# A nanobody against a Kre9/Knh1-like domain from Nocardia

The target was a Nocardia protein containing a yeast cell wall synthesis Kre9/Knh1-like N-terminal domain.

Target sequence: MRKVMERLQSLLRRVDALLRKPNVATTLSPDSILLTAPEEGDVWRVGDTVEVSWRVIGVTGHPLDVTLVHGRGRKIEDVAVLAARIPARDLSVRVIVPEVPAGQEYAVALVSSDPTEIRSRRFSISN

Starting nanobody, numbered sequentially along the chain: EVQLVESGGGLVQAGGSLRLSCVASGITISSDRLAWYRQPPGNERDWVATISKVRTGYADSVKGRFTVSRDNAKNTLYLQMNSLEPEDTATYYCWDDNYDIWGQGTLVTVSS

Structure prediction before any mutation:
């Protein structure tokens, strides 16, 4: 089932890109945005103001929620919303590092309206 | 023996309501990212709603009419569907993104 669903989602994204009109809002696609910060191995400190940044490669008409996720594989979970409804054309947002357990295996995800998300590489949060 | 089992589908008149359930066994779904999808007859499977620990999301076509929720004590995902329209006719599936597993679906038919 997963392989069929991933194939369908990939195909739908490719068809949408080919038929795209400049003003048509689309579902967030892994190919539309590239996260540039945080980078792998970065260390955020609880309470600091940090920058999340990205590049827009494709068309994305929906604003982005910026979320903090923790873990890998089957145990990954959403742990906080860092910012909501950020226009993708802003290319960055400053956020306050929330009170979460210090540790490794954190990432930032950019999310629009469906479960598809774009993740940064893993970084750490310290106290 | 990991399973998701949907229930609560049936025939309902336009303007009516239904509540779908998706019971998980063999896994605990309390922190998982979960979703509802639907497949209208003769069409592709479409995303309906998502829930995680910190957020929910809805397709534009159902926003304001459908509510996703979960009961961690019962290990169950719900979809409350109000103000149903004939266009909501579909087989509804639950999905656990963390495990990439699907239920077998429950049919909802909305008559005018």
């Amino acid at each position: 089932m997963r392989k069929v669903m991933e194939r369908l989602q990939s195909l739908l994204r490719r068809v949408d890109a080919l038929l795209r009109k400049p003003n048509v809002a689309t579902t967030l696609s892994p190919d539309s945005i590239l996260l540039t910060a945080p980078e792998e191995g970065d260390v955020w400190r609880v309470g600091d103001t940090v920058e999340v940044s990205w590049r827009v490669i494709g068309v994305t008409g929906h604003p982005l929620d910026v979320t903090l996720v923790h873990g890998r594989g089957r145990k990954i979970e959403d742990v906080a919303v860092l910012a909501a409804r950020i226009p993708a054309r802003d290319l960055s947002v400053r956020v306050i590092v929330p009170e979460v357990p210090a540790g490794q295996e954190y990432a930032v995800a950019l999310v629009s309206s469906d479960p598809t998300e774009i993740r940064s590489r893993r970084f750490s949060i310290s106290n | 023996e990991v399973q998701l089992v949907e229930s609560g589908g049936g025939l309902v008149q336009a303007g009516g309501s239904l509540r779908l359930s998706c019971v998980a066994s063999g896994i605990t779904i309390s922190s998982d990212r979960l979703a509802w999808y639907r497949q209208p007859p003769g069409n592709e499977r479409d995303w309906v709603a998502t829930i995680s620990k910190v957020r929910t999301g809805y397709a534009d076509s159902v926003k304001g009419r459908f509510t996703v929720s979960r009961d961690n004590a019962k290990n169950t995902l719900y979809l409350q569907m109000n103000s149903l329209e004939p266009e909501d006719t579909a087989t509804y599936y639950c999905w656990d993104d963390n495990y990439d597993i699907w239920g077998q679906g429950t049919l909802v038919t909305v008559s005018s």

All structures here were generated by a model, and the binding effects were predicted from those structures rather than measured.

## CDR2 and the strand around target Asp78

The first variant, S52G, removed a CDR2 side chain that hydrogen-bonded to the target's Asp78 and rested against it. It scored far below the starting design, which remained the template. No reliable pose emerged, suggesting that the small serine helped anchor the loop.

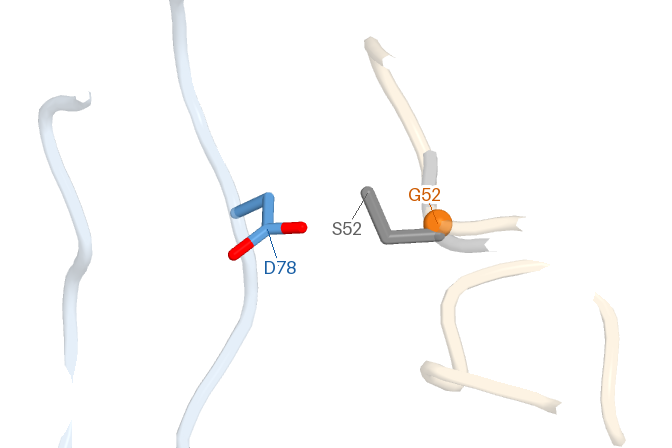
S52G beside target Asp78, with the old side chain in gray, the new one in orange and target residues in blue. The close-ups each come from a single predicted structure, whose polar contacts are dashed; some don't hold up in repeat predictions, and the text doesn't count them.

S52F put an aromatic ring in place of the same contact with Asp78. It was predicted to diminish binding sharply, and the complex could not be modelled with confidence. Phenylalanine offers no hydrogen bond to a carboxylate and may also have been too large.

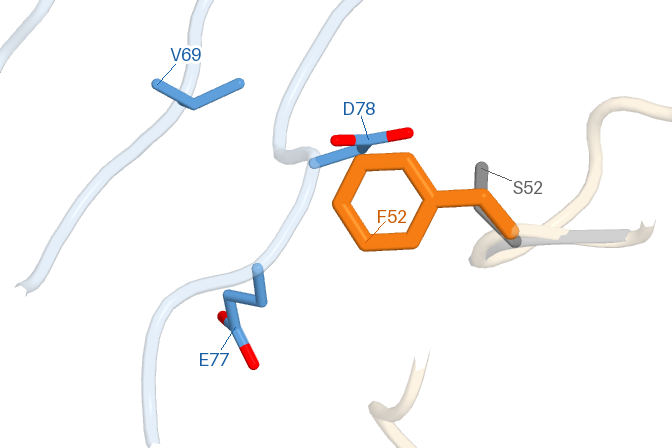
S52F laid onto the earlier pose, with target Val69, Glu77 and Asp78.

R55K+N98Q changed two loops together. In CDR2, Arg55 formed a salt bridge with target Asp65 and lay against Val111. In CDR3, Asn98 hydrogen-bonded to the backbone of target Arg74 and Ile76 and packed against Arg74. The pair was far inferior by the score and yielded no trustworthy pose. Both mutations preserve charge while altering geometry, and either could have been responsible.

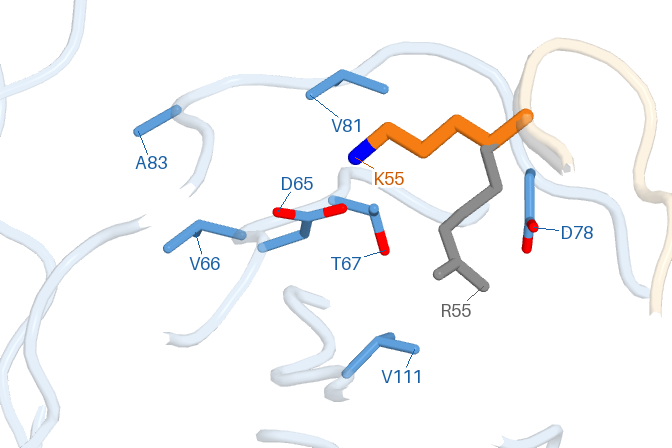
R55K laid onto the earlier pose, with target residues including Asp65, Asp78 and Val111.

V54M lengthened a binder side chain that sat along the target strand from Asp78 to Val81. The variant was expected to be a much weaker binder, and its placement was uncertain. A compact valine probably fitted this surface better than a long, flexible methionine.

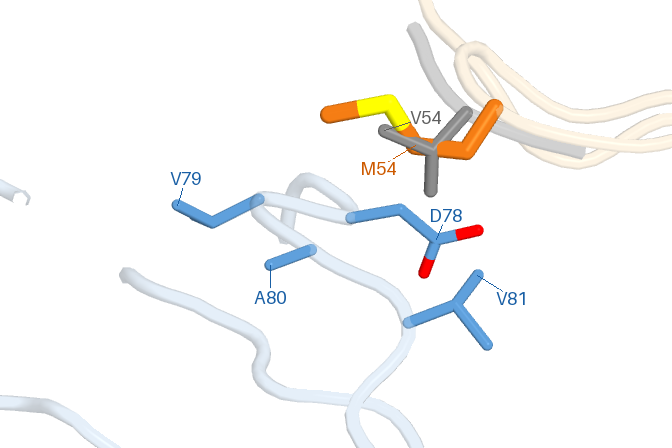
V54M with target Asp78, Val79, Ala80 and Val81.

S52H exchanged the serine bonded to target Asp78 for a polar ring. It scored far below the template, without a dependable pose. Histidine can donate a hydrogen bond, so size or geometry was the likelier problem.

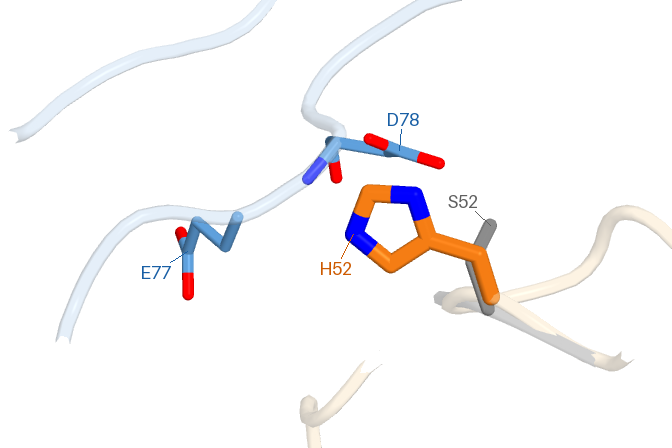
S52H laid onto the earlier pose, with target Glu77 and Asp78.

## CDR1 and the neighboring loops

D32N neutralized a CDR1 aspartate that had no consistent contact with the target. The mutation was predicted to boost binding, and this variant became the template. The pose shifted, with Asn32 only grazing target Arg74. That contact hardly explains the gain, though shedding a negative charge may have helped near the target's acidic Glu77 and Asp78.

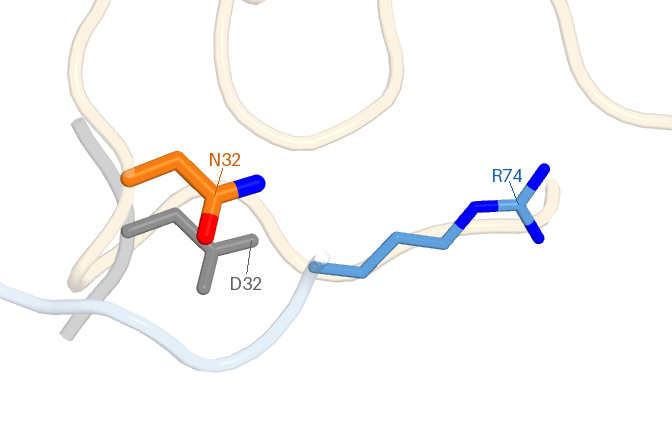
D32N with target Arg74.

On the new template, S52A removed just the hydroxyl that bonded to target Asp78. The result was inferior by the score. Ala52 still leaned on Asp78 in a shifted pose, and the binder's Arg55 gained a salt bridge to that residue. The loss was milder than with glycine or the rings, suggesting that a small side chain preserved the fit while the hydroxyl added something more.

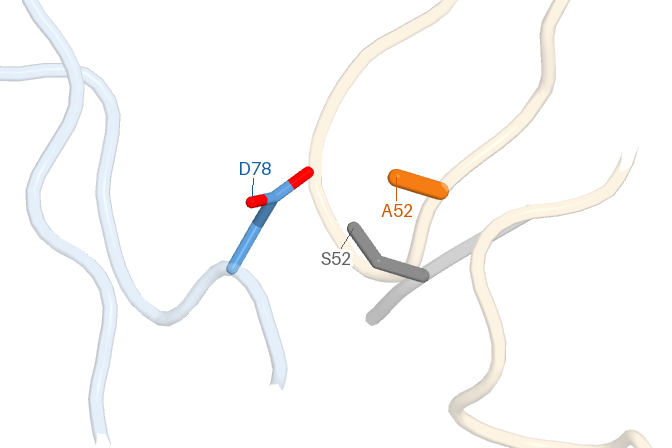
S52A with target Asp78.

S52G+W95A removed both that serine and a CDR3 tryptophan resting on target Pro115. This variant was expected to be a far weaker binder and had no convincing pose. Since S52G had already scored poorly alone, the result said little about Trp95.

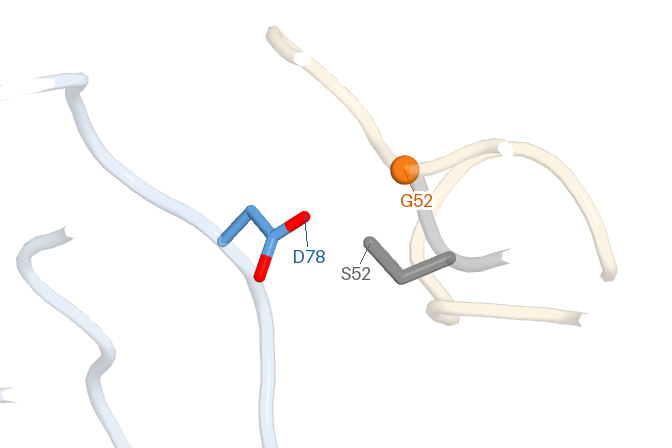
S52G with target Asp78.

## CDR3 and the flanks of CDR2

Y58H+Y99G replaced two binder tyrosines: Tyr58 only brushed target Ser113, while Tyr99 packed against Arg74. The variant scored below the template. His58 kept the faint contact, but in the shifted pose Gly99 scarcely reached Arg74, and the binder's Asn98 stopped packing against it too. Aromatic rings pair well with arginine, making Tyr99 the likelier source of the loss, although neither mutation was tested alone.

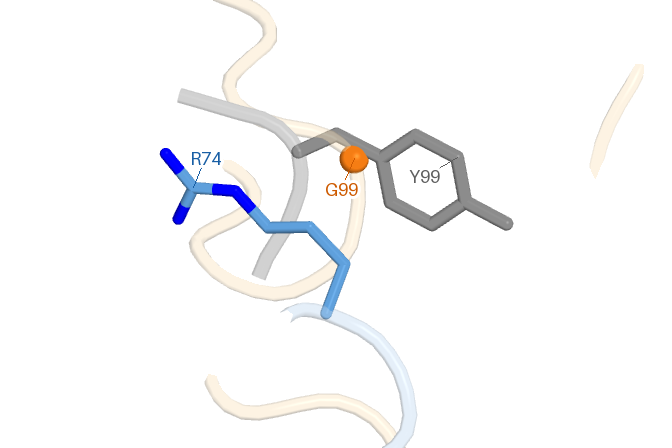
Y99G with target Arg74.

W95S tested the binder's tryptophan on target Pro115 by itself. It was predicted to diminish binding greatly, and no pose could be trusted. Serine cannot supply a broad surface for a proline ring, and the tryptophan may also have supported CDR3's shape.

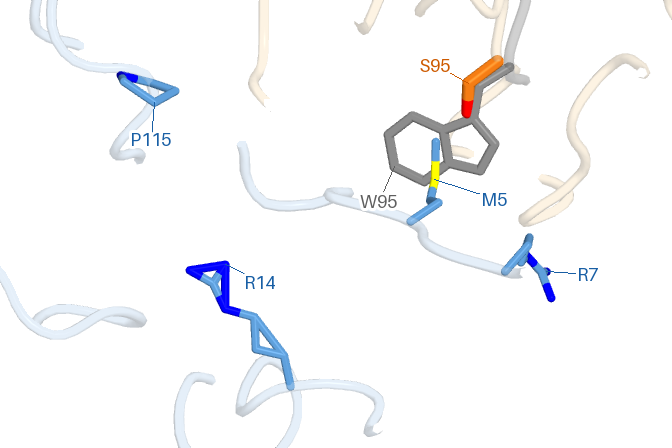
W95S with target Met5, Arg7, Arg14 and Pro115.

A59V enlarged a CDR2 residue with no stable target contact. The variant scored about level with the template and was not kept. Val59 made no lasting contact either, which probably explains the indifference.

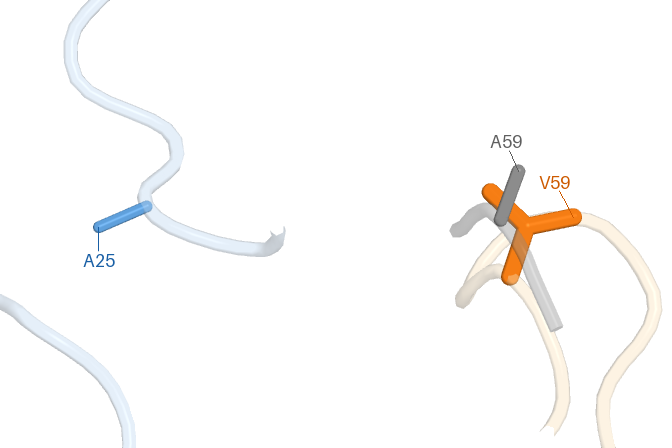
A59V with target Ala25.

S52T+D100E added a methyl group to the serine bonded to target Asp78 and lengthened a CDR3 aspartate that had no regular partner. The pair was superior by the score and became the template. Thr52 kept both the hydrogen bond and the packing, while Glu100 reached target Lys21 to form a salt bridge. As the pose moved, the binder's Tyr37 and Trp95 settled against target Pro22, and Arg55 paired with Asp78. Retaining the hydroxyl while extending the acid plausibly helped, but the credit could not be divided.

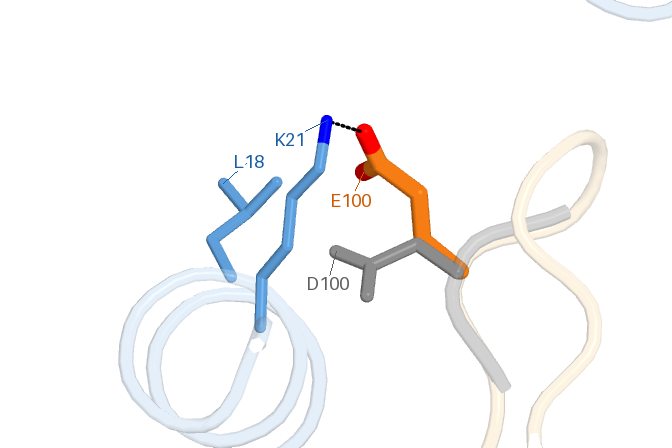
D100E with target Leu18 and Lys21, the old binder laid onto the new pose.

## Around the target's Pro115 and Arg74 loops

R33K altered a CDR1 arginine that formed a salt bridge with target Glu117 but also lay near the like-charged Arg119. The variant was expected to be a stronger binder and took over as the template. Lys33 kept the bridge, added a hydrogen bond to the backbone of target Pro115 and no longer showed the close approach to Arg119. Its smaller charged tip apparently reached the acid with less repulsion.

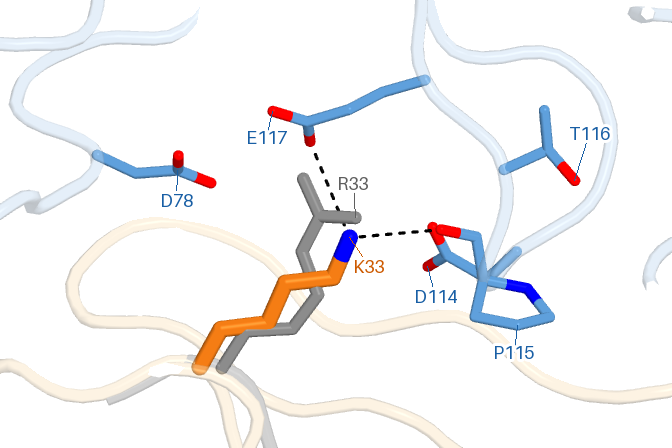
R33K with target Asp78, Asp114, Pro115, Thr116 and Glu117.

V54Y introduced a large ring where the binder's valine lay against target Asp78, Val79 and Ala80. It scored far below the template and could not be placed reliably. As with methionine, the likely cause was too little room along the strand.

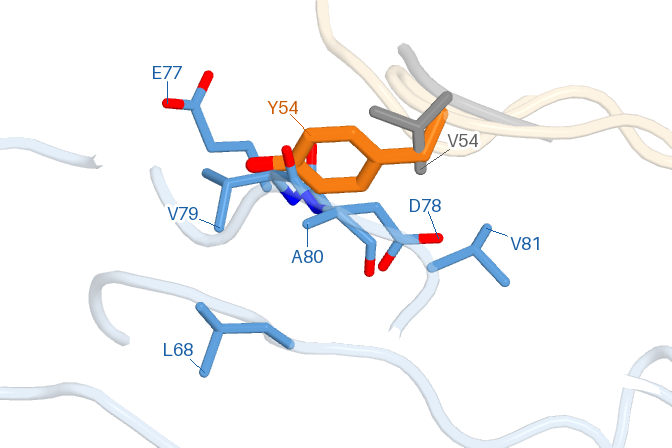
V54Y laid onto the earlier pose, with target Leu68 and Glu77 through Val81.

G57R added a long, charged side chain at a CDR2 glycine that just skimmed target Asp114. It was predicted to diminish binding. Yet Arg57 formed a salt bridge with target Asp65, packed against Val111 and Ser112, and hydrogen-bonded to the Ser112 backbone. These favorable-looking contacts do not account for the loss.

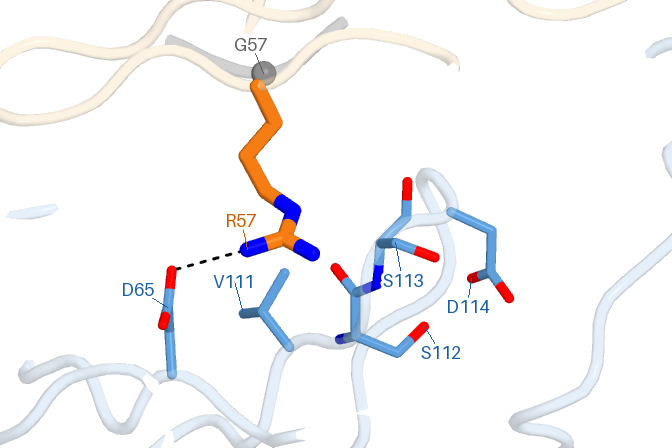
G57R with target Asp65 and Val111 through Asp114.

N98D turned the binder's amide, bonded to the backbone of target Arg74 and Ile76, into an acid. The variant was far inferior by the score. Asp98 made only glancing contact with those residues. Elsewhere, the binder's Ser31 lost its packing on target Glu77, Lys33 lost its bond to Pro115, and Lys63 approached the like-charged target Arg85. New packing by the binder's Tyr37 on Val24 and Trp47 on Ser113 did not compensate. Aspartate cannot donate hydrogen bonds as asparagine does, which probably mattered more than any attraction to Arg74.

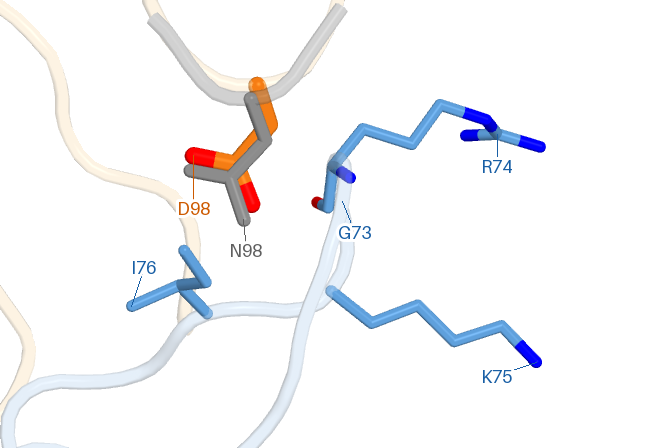
N98D with target Gly73, Arg74, Lys75 and Ile76.

## CDR2 and the target's acidic patch

S31N+R55K changed the binder's Ser31, which hydrogen-bonded to and rested on target Glu77, along with Arg55, which by now bridged to Asp78, Asp114 and Glu117 and lay against Val111. The pair was expected to be a weaker binder. Asn31 preserved the Glu77 contacts, but Lys55 paired with target Asp65 instead of the acidic cluster. The pose shifted, and the binder's Glu100 regained a bridge to Lys21 that had lapsed in the template. Arginine's broad guanidinium group can engage several acids at once, so its removal was the more plausible cause.

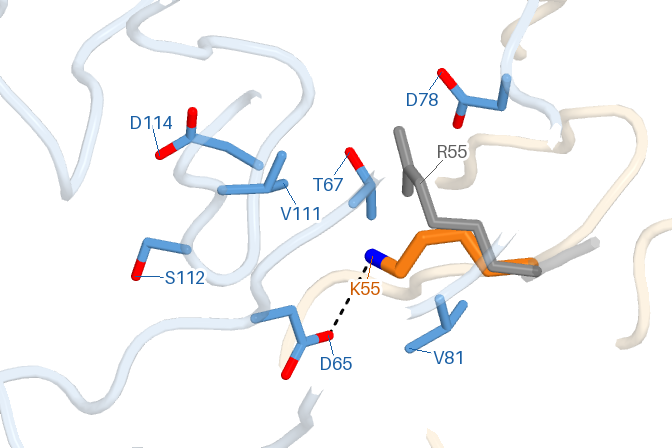
R55K with target residues including Asp65, Asp78, Val111 and Asp114.

R55K+Y99D replaced that same arginine together with the binder's tyrosine on target Arg74. This variant scored below the template. Lys55 again turned to target Asp65, while position 99 traded its packing for a backbone hydrogen bond to Arg74. In the shifted pose, the binder's Trp47 also met target Ser113. Losing either the acidic network or the ring could explain the result.

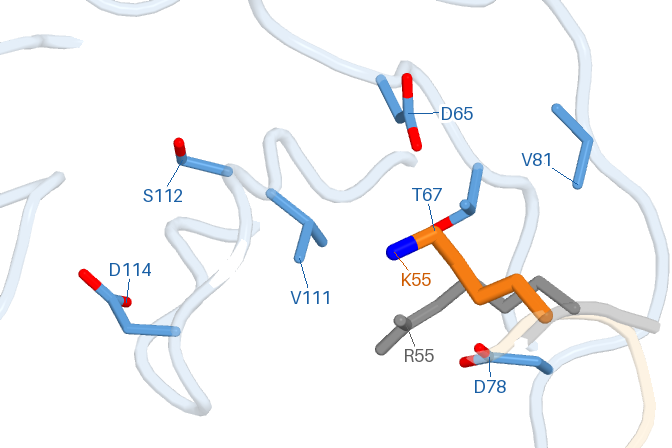
R55K with target residues including Asp65, Thr67, Asp78 and Asp114.

G57Y placed an aromatic side chain at the binder's glycine near target Asp114. Predicted binding was essentially unchanged, so the template stayed. Tyr57 hydrogen-bonded to target Asp65 and packed against Val111 and Pro115. However, the pose moved, and the binder's Arg55 gave up Asp78 and Val111 while gaining Asp65. The gains and losses may simply have cancelled.

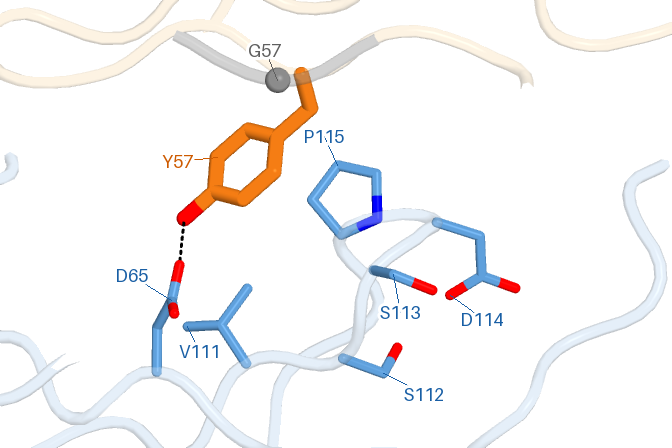
G57Y with target Asp65 and Val111 through Pro115.

## The whole interface

The best design combined D32N, R33K, S52T and D100E. It scored far above the starting nanobody, and its interface was modelled with confidence. In this model, the salt bridge to target Lys21 came from the binder's Asp97, leaving the role of Glu100 uncertain.

Final sequence: EVQLVESGGGLVQAGGSLRLSCVASGITISSNKLAWYRQPPGNERDWVATITKVRTGYADSVKGRFTVSRDNAKNTLYLQMNSLEPEDTATYYCWDDNYEIWGQGTLVTVSS

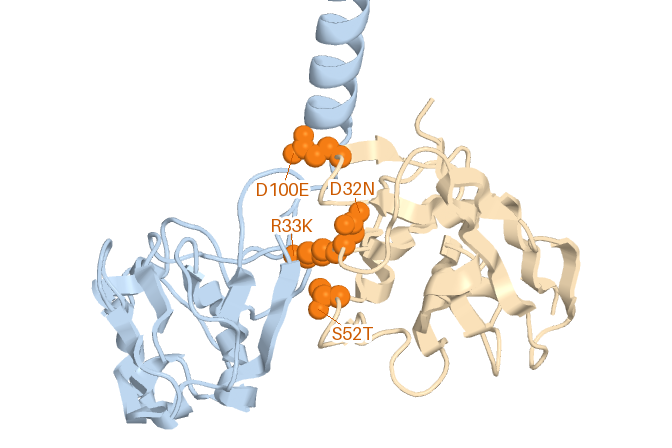
The final complex, with the target in pale blue, the binder in pale orange and side chains that differ from the start as orange spheres.

Against the target's acidic surface, the predictions favored a small hydroxyl-bearing residue at binder position 52 for Asp78, and lysine at 33 for Glu117 and the Pro115 backbone. They also supported keeping Arg55 among Asp78, Asp114 and Glu117, although lysine there was only tested alongside other mutations. The binder's Ser31 and Lys53 engaged target Glu77, and neutral asparagine was preferred to aspartate at 32.

Elsewhere, the models favored compact Val54 along the target strand, hydrogen-bond-donating Asn98 at the Arg74 loop, and bulky Trp95, with less direct support for Tyr99 against Arg74. Framework aromatics completed the interface, with Trp47 on target Asp114 and Pro115, and Tyr37 and Trp102 on Pro22.

The predictions argued against glycine, alanine or rings at binder position 52, larger residues at 54, a small one at 95 and an acid at 98. Extra contacts from position 57 brought no predicted benefit, so preserving the close-fitting anchors looked more valuable than adding new ones there.